# Mutating a minibinder against a clostridial L,D-transpeptidase

The target was an L,D-transpeptidase from Clostridia.

Target sequence: MSAGILIEKSVRMLTAEDRQGKVLLRCRIALGKQPEGHKRREGDGRTPEGNYYICLKRKEGRFGPALGLSYPSAGDAAGACRDGRLDPSVLPLFEEADRLRKRPPWGTSLGGEIYLHGGGSEQDWTAGCIALNDDDMAVLFELCDVGDRVRIIP

Starting binder: MRRIRLTRRQRRLQRELEREYRRRGRFSLVLVAAYYLSFKGYPDPAEYLEEIQDFMDEVRRLYRRR

Computed backbone of the complex, before any changes:
């Protein structure tokens, strides 16, 4: 199955659409404990903003099925370089990952492992992941494939 | 998964990355840069990108508490 995903942080909503723009799922989400602003580094509690893709599907995670996002993107890495938070010689690695639609490096000071997962959406509780109610996450997991686009706006 | 035949330098960089991750809980940016650059001239970016990510994932799995 293939779907385009829009995440609207300000209203805590996720919409998944097919290629014709038909809505397949629209549901509430929860964000990181610092819900305002784009994620800049590991541990800041923020949920990313920008254009991503699903780079990983995990059938079993701590909160059930999960979809991994391509954070940090090449754009995120470029911003970190400008801010002195990332060595510029590593930037091509992030750029190649984006170009090849592969998973970017995780485990650096920028963080990583930003997932769509279950566990509830009543309040912002994550470290930066996007949490859905379990039933909604089960539906989303079946709708999406690796490579599907995810747009996250404020 | 397919494995690139690594040079001695690349294997040394892997050991350094693993050592620093064990100490700090994250990868050193300088060492990641050095490891990535050690593949300069390798003909297939998809292959060495996978090699780098698989290595980093394995280190994270080995030293992340469950």
């Amino acid at each position: 199955m293939s779907a385009g995903i829009l995440i609207e942080k300000s209203v805590r909503m996720l919409t998944a659409e097919d290629r014709q723009g038909k809505v397949l799922l629209r549901c509430r989400i929860a964000l990181g404990k610092q819900p305002e602003g784009h994620k800049r580094r590991e541990g800041d509690g923020r949920t990313p903003e920008g254009n991503y893709y699903i780079c990983l599907k995990r059938k079993e995670g701590r909160f059930g099925p999960a979809l991994g996002l391509s954070y940090p993107s090449a754009g995120d890495a470029a911003g970190a370089c400008r801010d002195g938070r990332l060595d510029p010689s590593v930037l091509p690695l992030f750029e190649e990952a984006d170009r090849l639609r592969k998973r970017p490096p995780w485990g650096t000071s920028l963080g990583g492992e930003i997932y769509l997962h279950g566990g509830g959406s009543e309040q912002d509780w994550t470290a930066g992941c996007i949490a859905l109610n379990d039933d909604d996450m089960a539906v989303l997991f079946e709708l999406c494939d690796v490579g599907d686009r995810v747009r996250i706006i404020p | 998964m397919r494995r690139i035949r690594l040079t001695r330098r690349q294997r040394r960089l892997q050991r350094e990355l693993e050592r620093e991750y064990r100490r700090r809980g994250r990868f050193s940016l300088v060492l990641v840069a050095a490891y990535y650059l050690s593949f300069k001239g390798y003909p297939d970016p998809a292959e060495y990108l996978e090699e780098i990510q698989d290595f980093m994932d394995e280190v994270r799995r080995l030293y992340r508490r469950r």

Every structure and effect described here was computed by a predictive model rather than measured.

## Design 1: Q53M

The predicted binding outlook for Q53M was strongly negative. Gln53, in the binder's third helix, had only grazed the target loop from Arg103 to Trp106. With methionine there, the model could not place the binder reliably, and so small an original contact did not explain the loss.

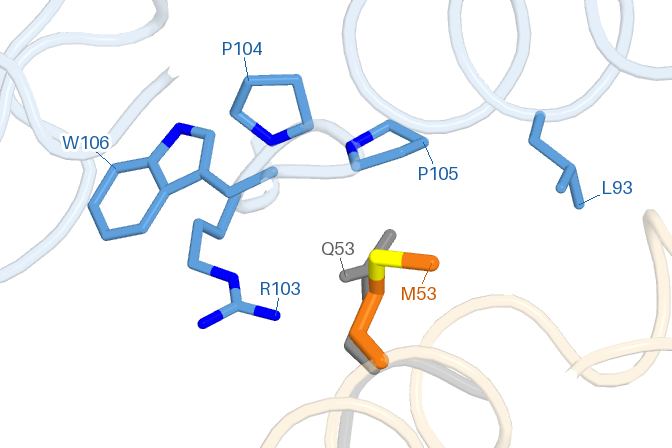
Q53M beside target Leu93 and Arg103 to Trp106, with the old side chain gray, the new one orange and target residues blue. Throughout, dashed lines are the polar contacts of just the one model drawn; a bond that most other predictions lack is treated as absent in the text.

## Design 2: R61E

Relative to the starting binder, R61E strengthened the predicted interaction, and it was kept. Neither arginine nor glutamate at this third-helix position made a steady target contact, although binder Met56 began packing against target Pro105. Reducing the binder's positive charge may have helped indirectly.

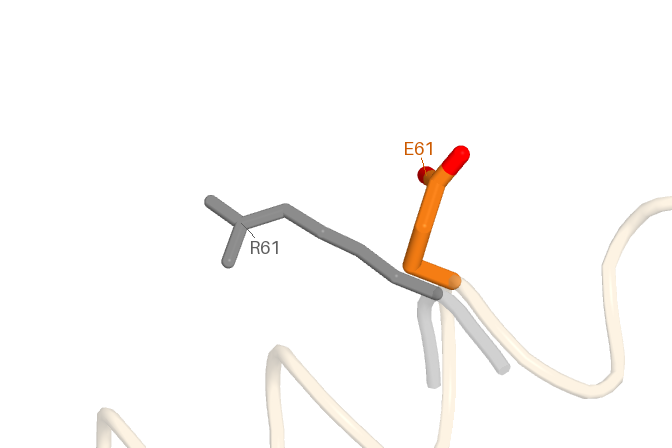
R61E, with no target residue close enough to draw.

## Design 3: L29D

Swapping in L29D gave a much stronger predicted binder, which became the best design so far. Leu29, in the second helix, had rested against target Leu86 and Thr108. Aspartate instead hydrogen-bonded to the backbone of target Asp87 and Ser109 and to the Ser109 side chain. Exposed loop backbone offers good partners for a short carboxylate, which probably explained the gain.

Elsewhere, binder Val30 settled against target Asp87, and binder Tyr36 and Tyr48 formed hydrogen bonds to target Glu96. Binder Leu49 lost contact with target Leu93.

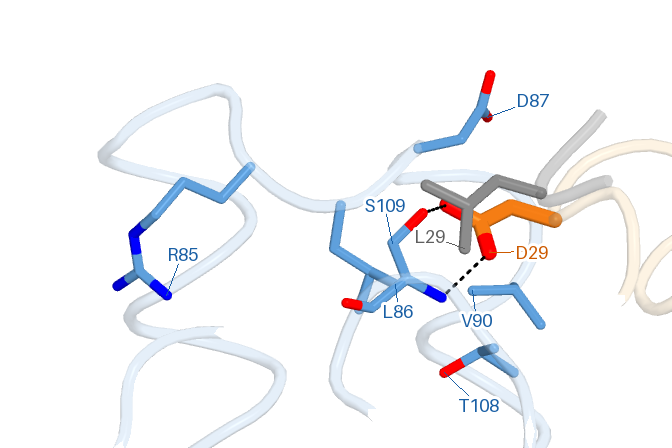
L29D among target Leu86, Asp87, Val90, Thr108 and Ser109.

## Design 4: E16R

Given E16R, the variant was expected to outbind the best design so far, so it joined R61E and L29D. This first-helix position had no steady target contact before or after, leaving the improvement without a direct explanation.

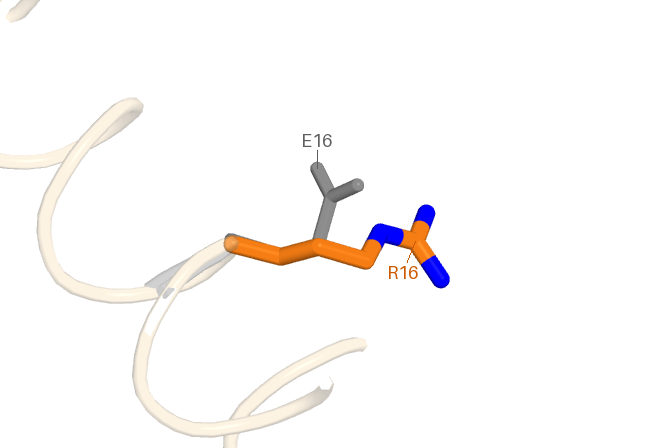
E16R, with no target residue within drawing range.

## Design 5: R9E, L31V, Q53M

R9E, L31V and Q53M together were predicted to bind far more loosely than the best design so far. Binder Arg9 and Leu31, in the first and second helices, had made no steady target contacts, while Gln53 by now lay against target Arg103 and hydrogen-bonded to its backbone. The variant had no dependable binding pose. Methionine cannot make that side-chain hydrogen bond, but the loss could not be assigned to any one mutation.

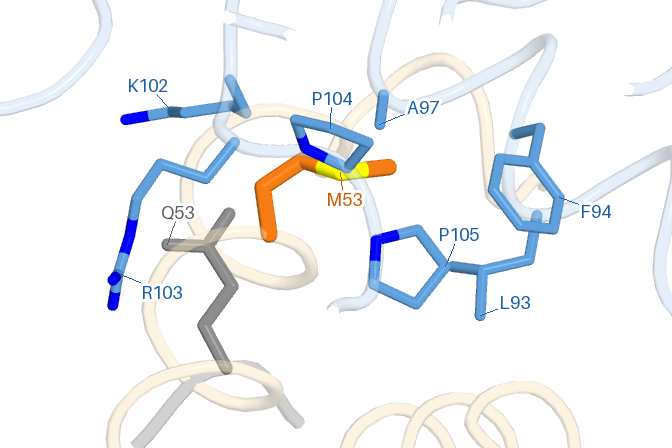
Q53M near target Leu93, Ala97 and Lys102 to Pro105, with the variant laid onto the earlier pose.

## Design 6: L49V

For L49V, the computed binding outlook was very poor. Leu49, in the third helix, had packed against target Glu96 and Lys102, whereas the shorter valine hardly reached Glu96. The hydrogen bonds from binder Tyr36 and Tyr48 to Glu96 also disappeared, suggesting that leucine's shape helped hold this whole patch in place.

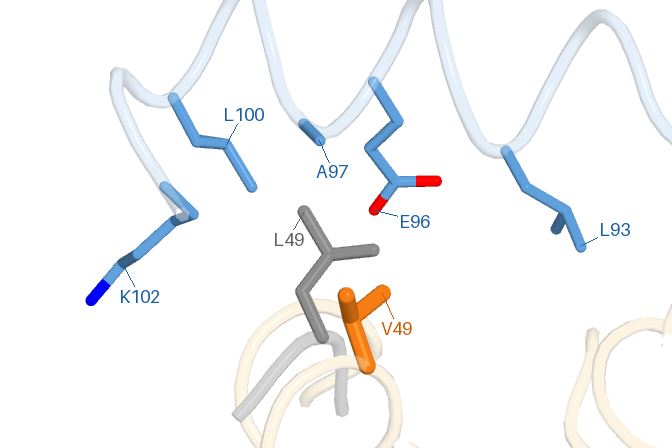
L49V facing target Leu93, Glu96, Ala97, Leu100 and Lys102.

## Design 7: P45Y, A46D, R60V

Compared with the best design so far, P45Y, A46D and R60V made the modelled interaction much weaker. All three lay in the third helix. Tyr45 extended proline's contact with target Leu100 to Glu96 and Lys102, and Asp46 formed a salt bridge with Lys102, which alanine had only brushed. Val60, however, lost arginine's packing, its salt bridge to target Glu113 and its hydrogen bond to the target Trp106 backbone.

The pose shifted, and binder Tyr36 moved from target Pro92 and Glu96 toward Pro105. The new contacts apparently did not make up for the disruption.

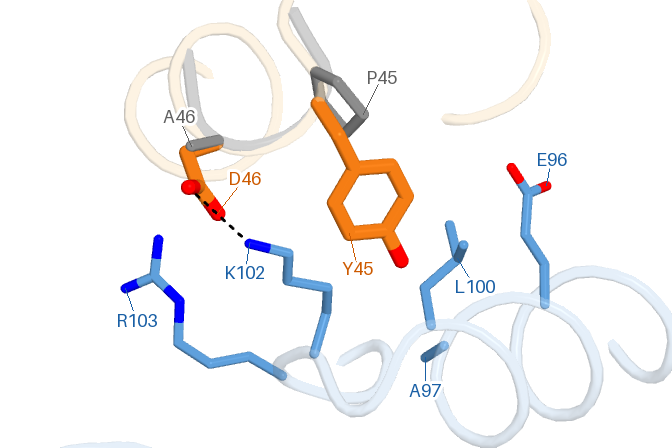
P45Y and A46D near target Glu96, Leu100 and Lys102, with the old binder laid onto the new pose.

## Design 8: M56L

With M56L swapped in, the binder was predicted to be far weaker. Met56 had reached from the third helix to target Pro105, but leucine made no steady contact, and both binder tyrosines, Tyr36 and Tyr48, lost their hydrogen bonds to target Glu96. Methionine's longer, unbranched side chain probably mattered more than hydrophobicity alone.

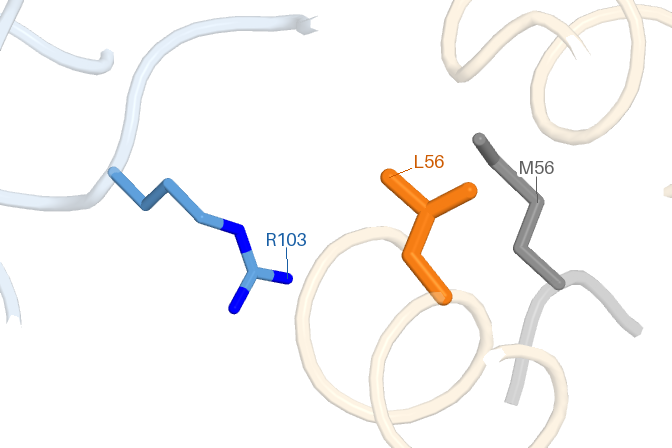
M56L near target Arg103, with the old binder laid onto the new pose.

## Design 9: Y48N, R60D, E61M

The variant with Y48N, R60D and E61M was expected to bind far less well than the best design so far. Binder Tyr48 had bonded to target Glu96, Arg60 had engaged target Trp106 and Glu113, and Glu61 had just reached target Arg58. No reliable pose remained. Asparagine may have been too short to replace tyrosine, and aspartate may have repelled Glu113, but these effects were not separated.

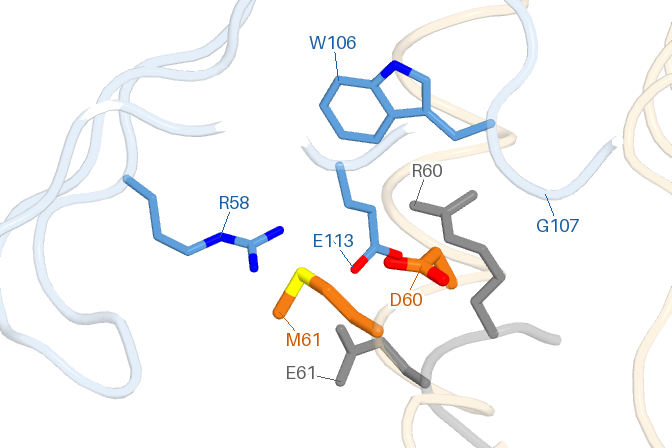
R60D and E61M near target Arg58, Trp106, Gly107 and Glu113, with the variant laid onto the earlier pose.

## Design 10: Y48H, Q53W, R60H

Y48H, Q53W and R60H came out as much looser in predicted binding. Binder His48 lost tyrosine's hold on target Glu96. Trp53 kept the hydrogen bond to the target Arg103 backbone and added packing against Ala97, Lys102 and Pro105. His60 still touched target Trp106 and hydrogen-bonded to Glu113, but without a salt bridge.

The pose shifted, drawing binder Val30 and Ala33 away from target Asp87, Ser89 and Val90. Extra packing along the third helix seemed to come at the second helix's expense.

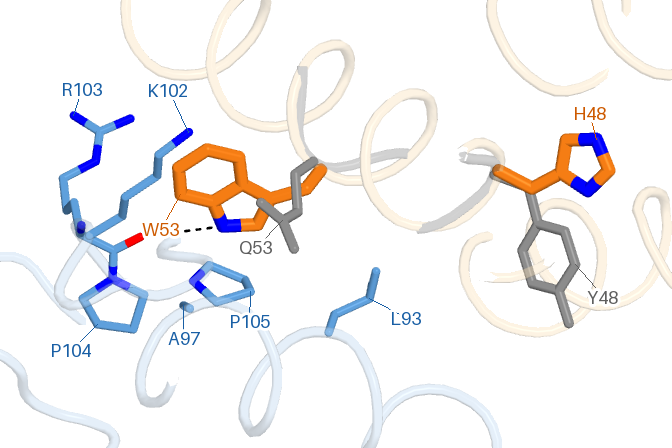
Q53W and Y48H near target Leu93, Ala97 and Lys102 to Pro105, with the old binder laid onto the new pose.

## Design 11: R9E

R9E alone had a sharply negative predicted binding outlook. Binder Arg9 had made no steady target contact, yet the charge reversal left no trustworthy pose. The contacts did not explain why, but this mutation would have been enough to account for the result of design 5.

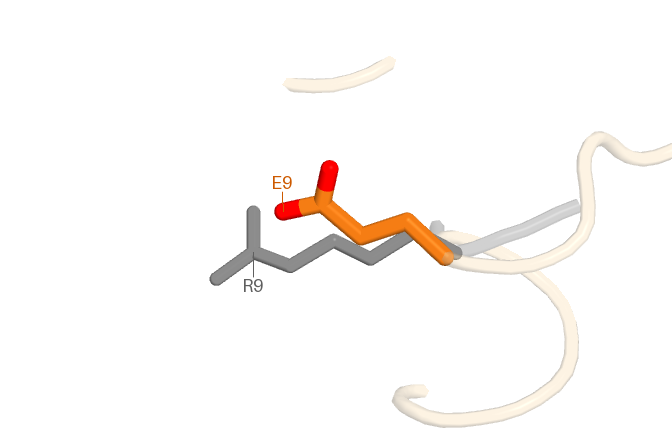
R9E with the variant laid onto the earlier pose and no target residue near enough to show.

## Design 12: R60H

Against the best design so far, R60H greatly weakened the computed interaction. Arginine's contacts with target Trp106 and its salt bridge to Glu113 gave way to a glancing touch on Glu113, although binder Ile52 gained packing against target Leu93. Histidine is shorter and mostly uncharged, so the site probably needed both reach and positive charge. That also fitted the earlier valine, aspartate and histidine combinations.

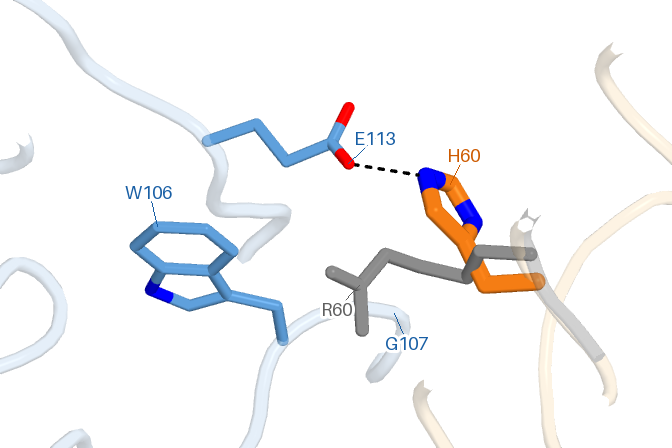
R60H beside target Trp106, Gly107 and Glu113.

## Design 13: R66D

Putting in R66D left predicted binding about the same, and it was not kept. The binder's last residue had only skimmed target Arg62, and aspartate made no steady contact. This tail position seemed too peripheral for its charge to matter much.

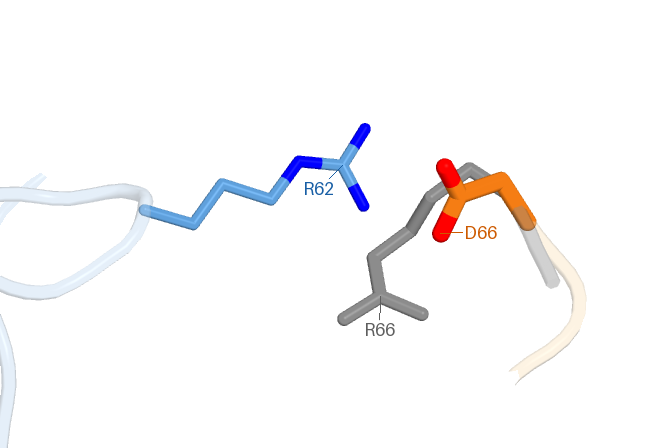
R66D near target Arg62.

## Design 14: D29L

With the reversion D29L, binding was expected to fall far short of the best design so far. Leucine could not replace the hydrogen bonds from binder Asp29 to target Ser109, and the model no longer found a convincing pose. Together with design 3, this supported a polar anchor at this position.

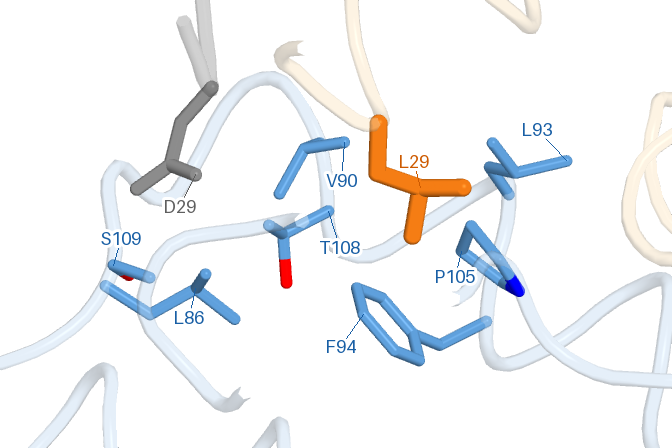
D29L near target Leu86, Val90, Thr108 and Ser109, with the variant laid onto the earlier pose.

## Design 15: L49F

L49F was predicted to be far looser than the best design so far. Phenylalanine added target Leu93, Ala97 and Leu100 to leucine's contacts with Glu96 and Lys102, but the binder adopted a different pose. The ring may have been too bulky for the original arrangement. Since valine also fared badly, leucine's intermediate size appeared to suit the site.

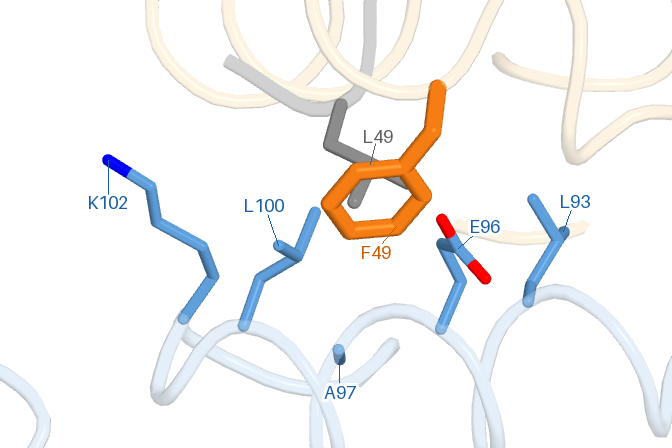
L49F against target Leu93, Glu96, Ala97, Leu100 and Lys102.

## Design 16: R26E

The modelled binding outlook for R26E was negative. Arg26, in the loop before the binder's second helix, had lightly touched target Gly107, Thr108 and Ser109. Glutamate packed against Ser109, and binder Gln53 gained contact with target Pro105, so the contacts offered no clear reason for the decline.

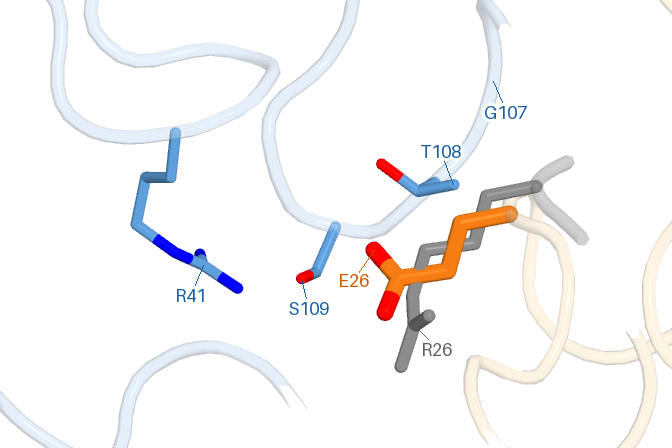
R26E near target Arg41, Gly107, Thr108 and Ser109.

## Design 17: A33T, Y48F, R64K

Relative to the best design so far, A33T, Y48F and R64K weakened predicted binding a great deal. Thr33, in the second helix, kept alanine's packing against target Ser89 and Val90. Binder Phe48, lacking tyrosine's hydroxyl, lost target Glu96, and Lys64 in the tail lost arginine's salt bridge to target Glu113. Binder Tyr36 also left Glu96, and Val30 left target Asp87. These conservative-looking mutations removed several polar links, a plausible cause, though none was tested alone.

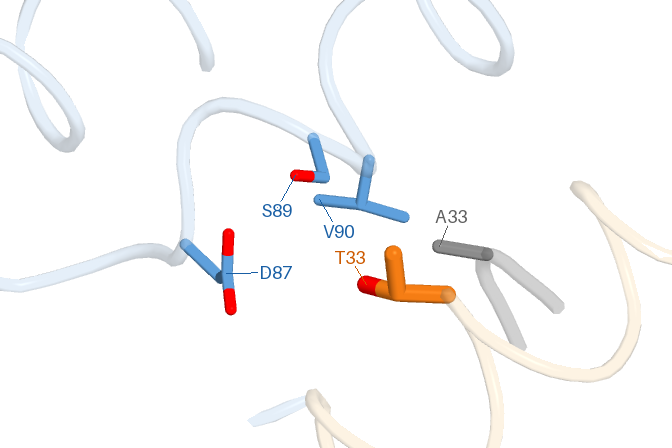
A33T facing target Asp87, Ser89 and Val90.

## Design 18: L13I, L31V, Q53M

Swapping in L13I, L31V and Q53M produced a stronger predicted binder, and all three were kept. Binder positions 13 and 31 made no steady target contact before or after. Met53 gave up glutamine's hydrogen bond but packed against target Leu93, Arg103, Pro104 and Pro105, a largely nonpolar surface suited to methionine. Binder Glu50 gained a salt bridge to Arg103, while Arg60 lost its hydrogen bond to the target Trp106 backbone.

Q53M had fared badly alone in the starting binder, so any benefit probably depended on the surrounding sequence, and the credit belonged to the combination.

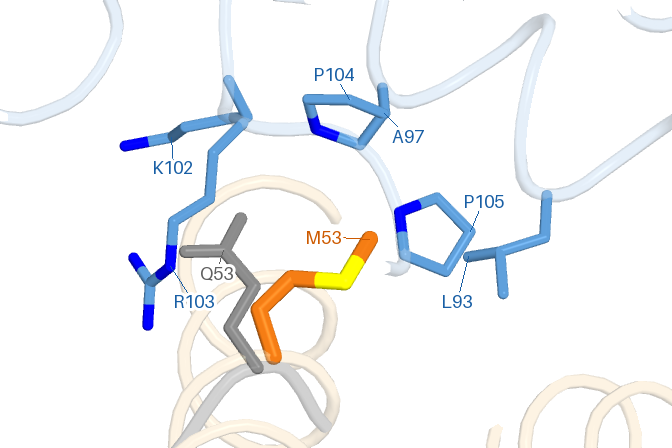
Q53M among target Leu93, Ala97 and Lys102 to Pro105.

## The best design overall

Design 18 finished best, carrying L13I, E16R, L29D, L31V, Q53M and R61E. It had a confidently modelled interface and was predicted to bind far better than the starting binder.

Final binder: MRRIRLTRRQRRIQRRLEREYRRRGRFSDVVVAAYYLSFKGYPDPAEYLEEIMDFMDEVRELYRRR

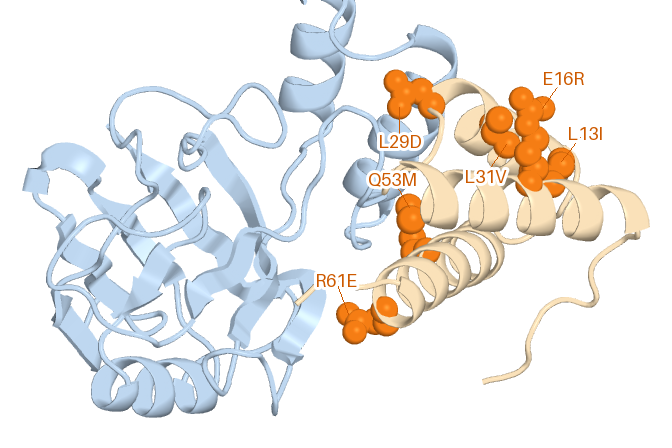
The final complex, with the target pale blue, the binder pale orange and the mutated side chains as orange spheres.

## What this target wants from a binder

The predictions favored a short polar anchor at binder position 29, where aspartate bonded to target Asp87 and Ser109. Nearby, binder Phe27 made a backbone hydrogen bond to target Gly107, and Val32 and Ala33 covered target Val90. Binder Tyr36 and Tyr48 both offered hydroxyls to target Glu96, and losing those bonds repeatedly accompanied weaker predicted binding.

Along the third helix, the predictions favored nonpolar side chains of the right shape: Leu49 against target Glu96, Met56 against target Pro105 and, in the final sequence context, Met53 between target Leu93 and Pro105. Complementary charges completed the interface, with binder Glu50, Asp54 and Asp57 paired with target Arg103, Glu61 with target Arg58, and Arg60 and Arg64 with target Glu113.

They disfavored leucine at binder positions 29 and 56, valine or phenylalanine at 49, shorter replacements for Arg60, and glutamate at 9 or 26. Bulky additions that gained contacts while moving the binder also fared poorly.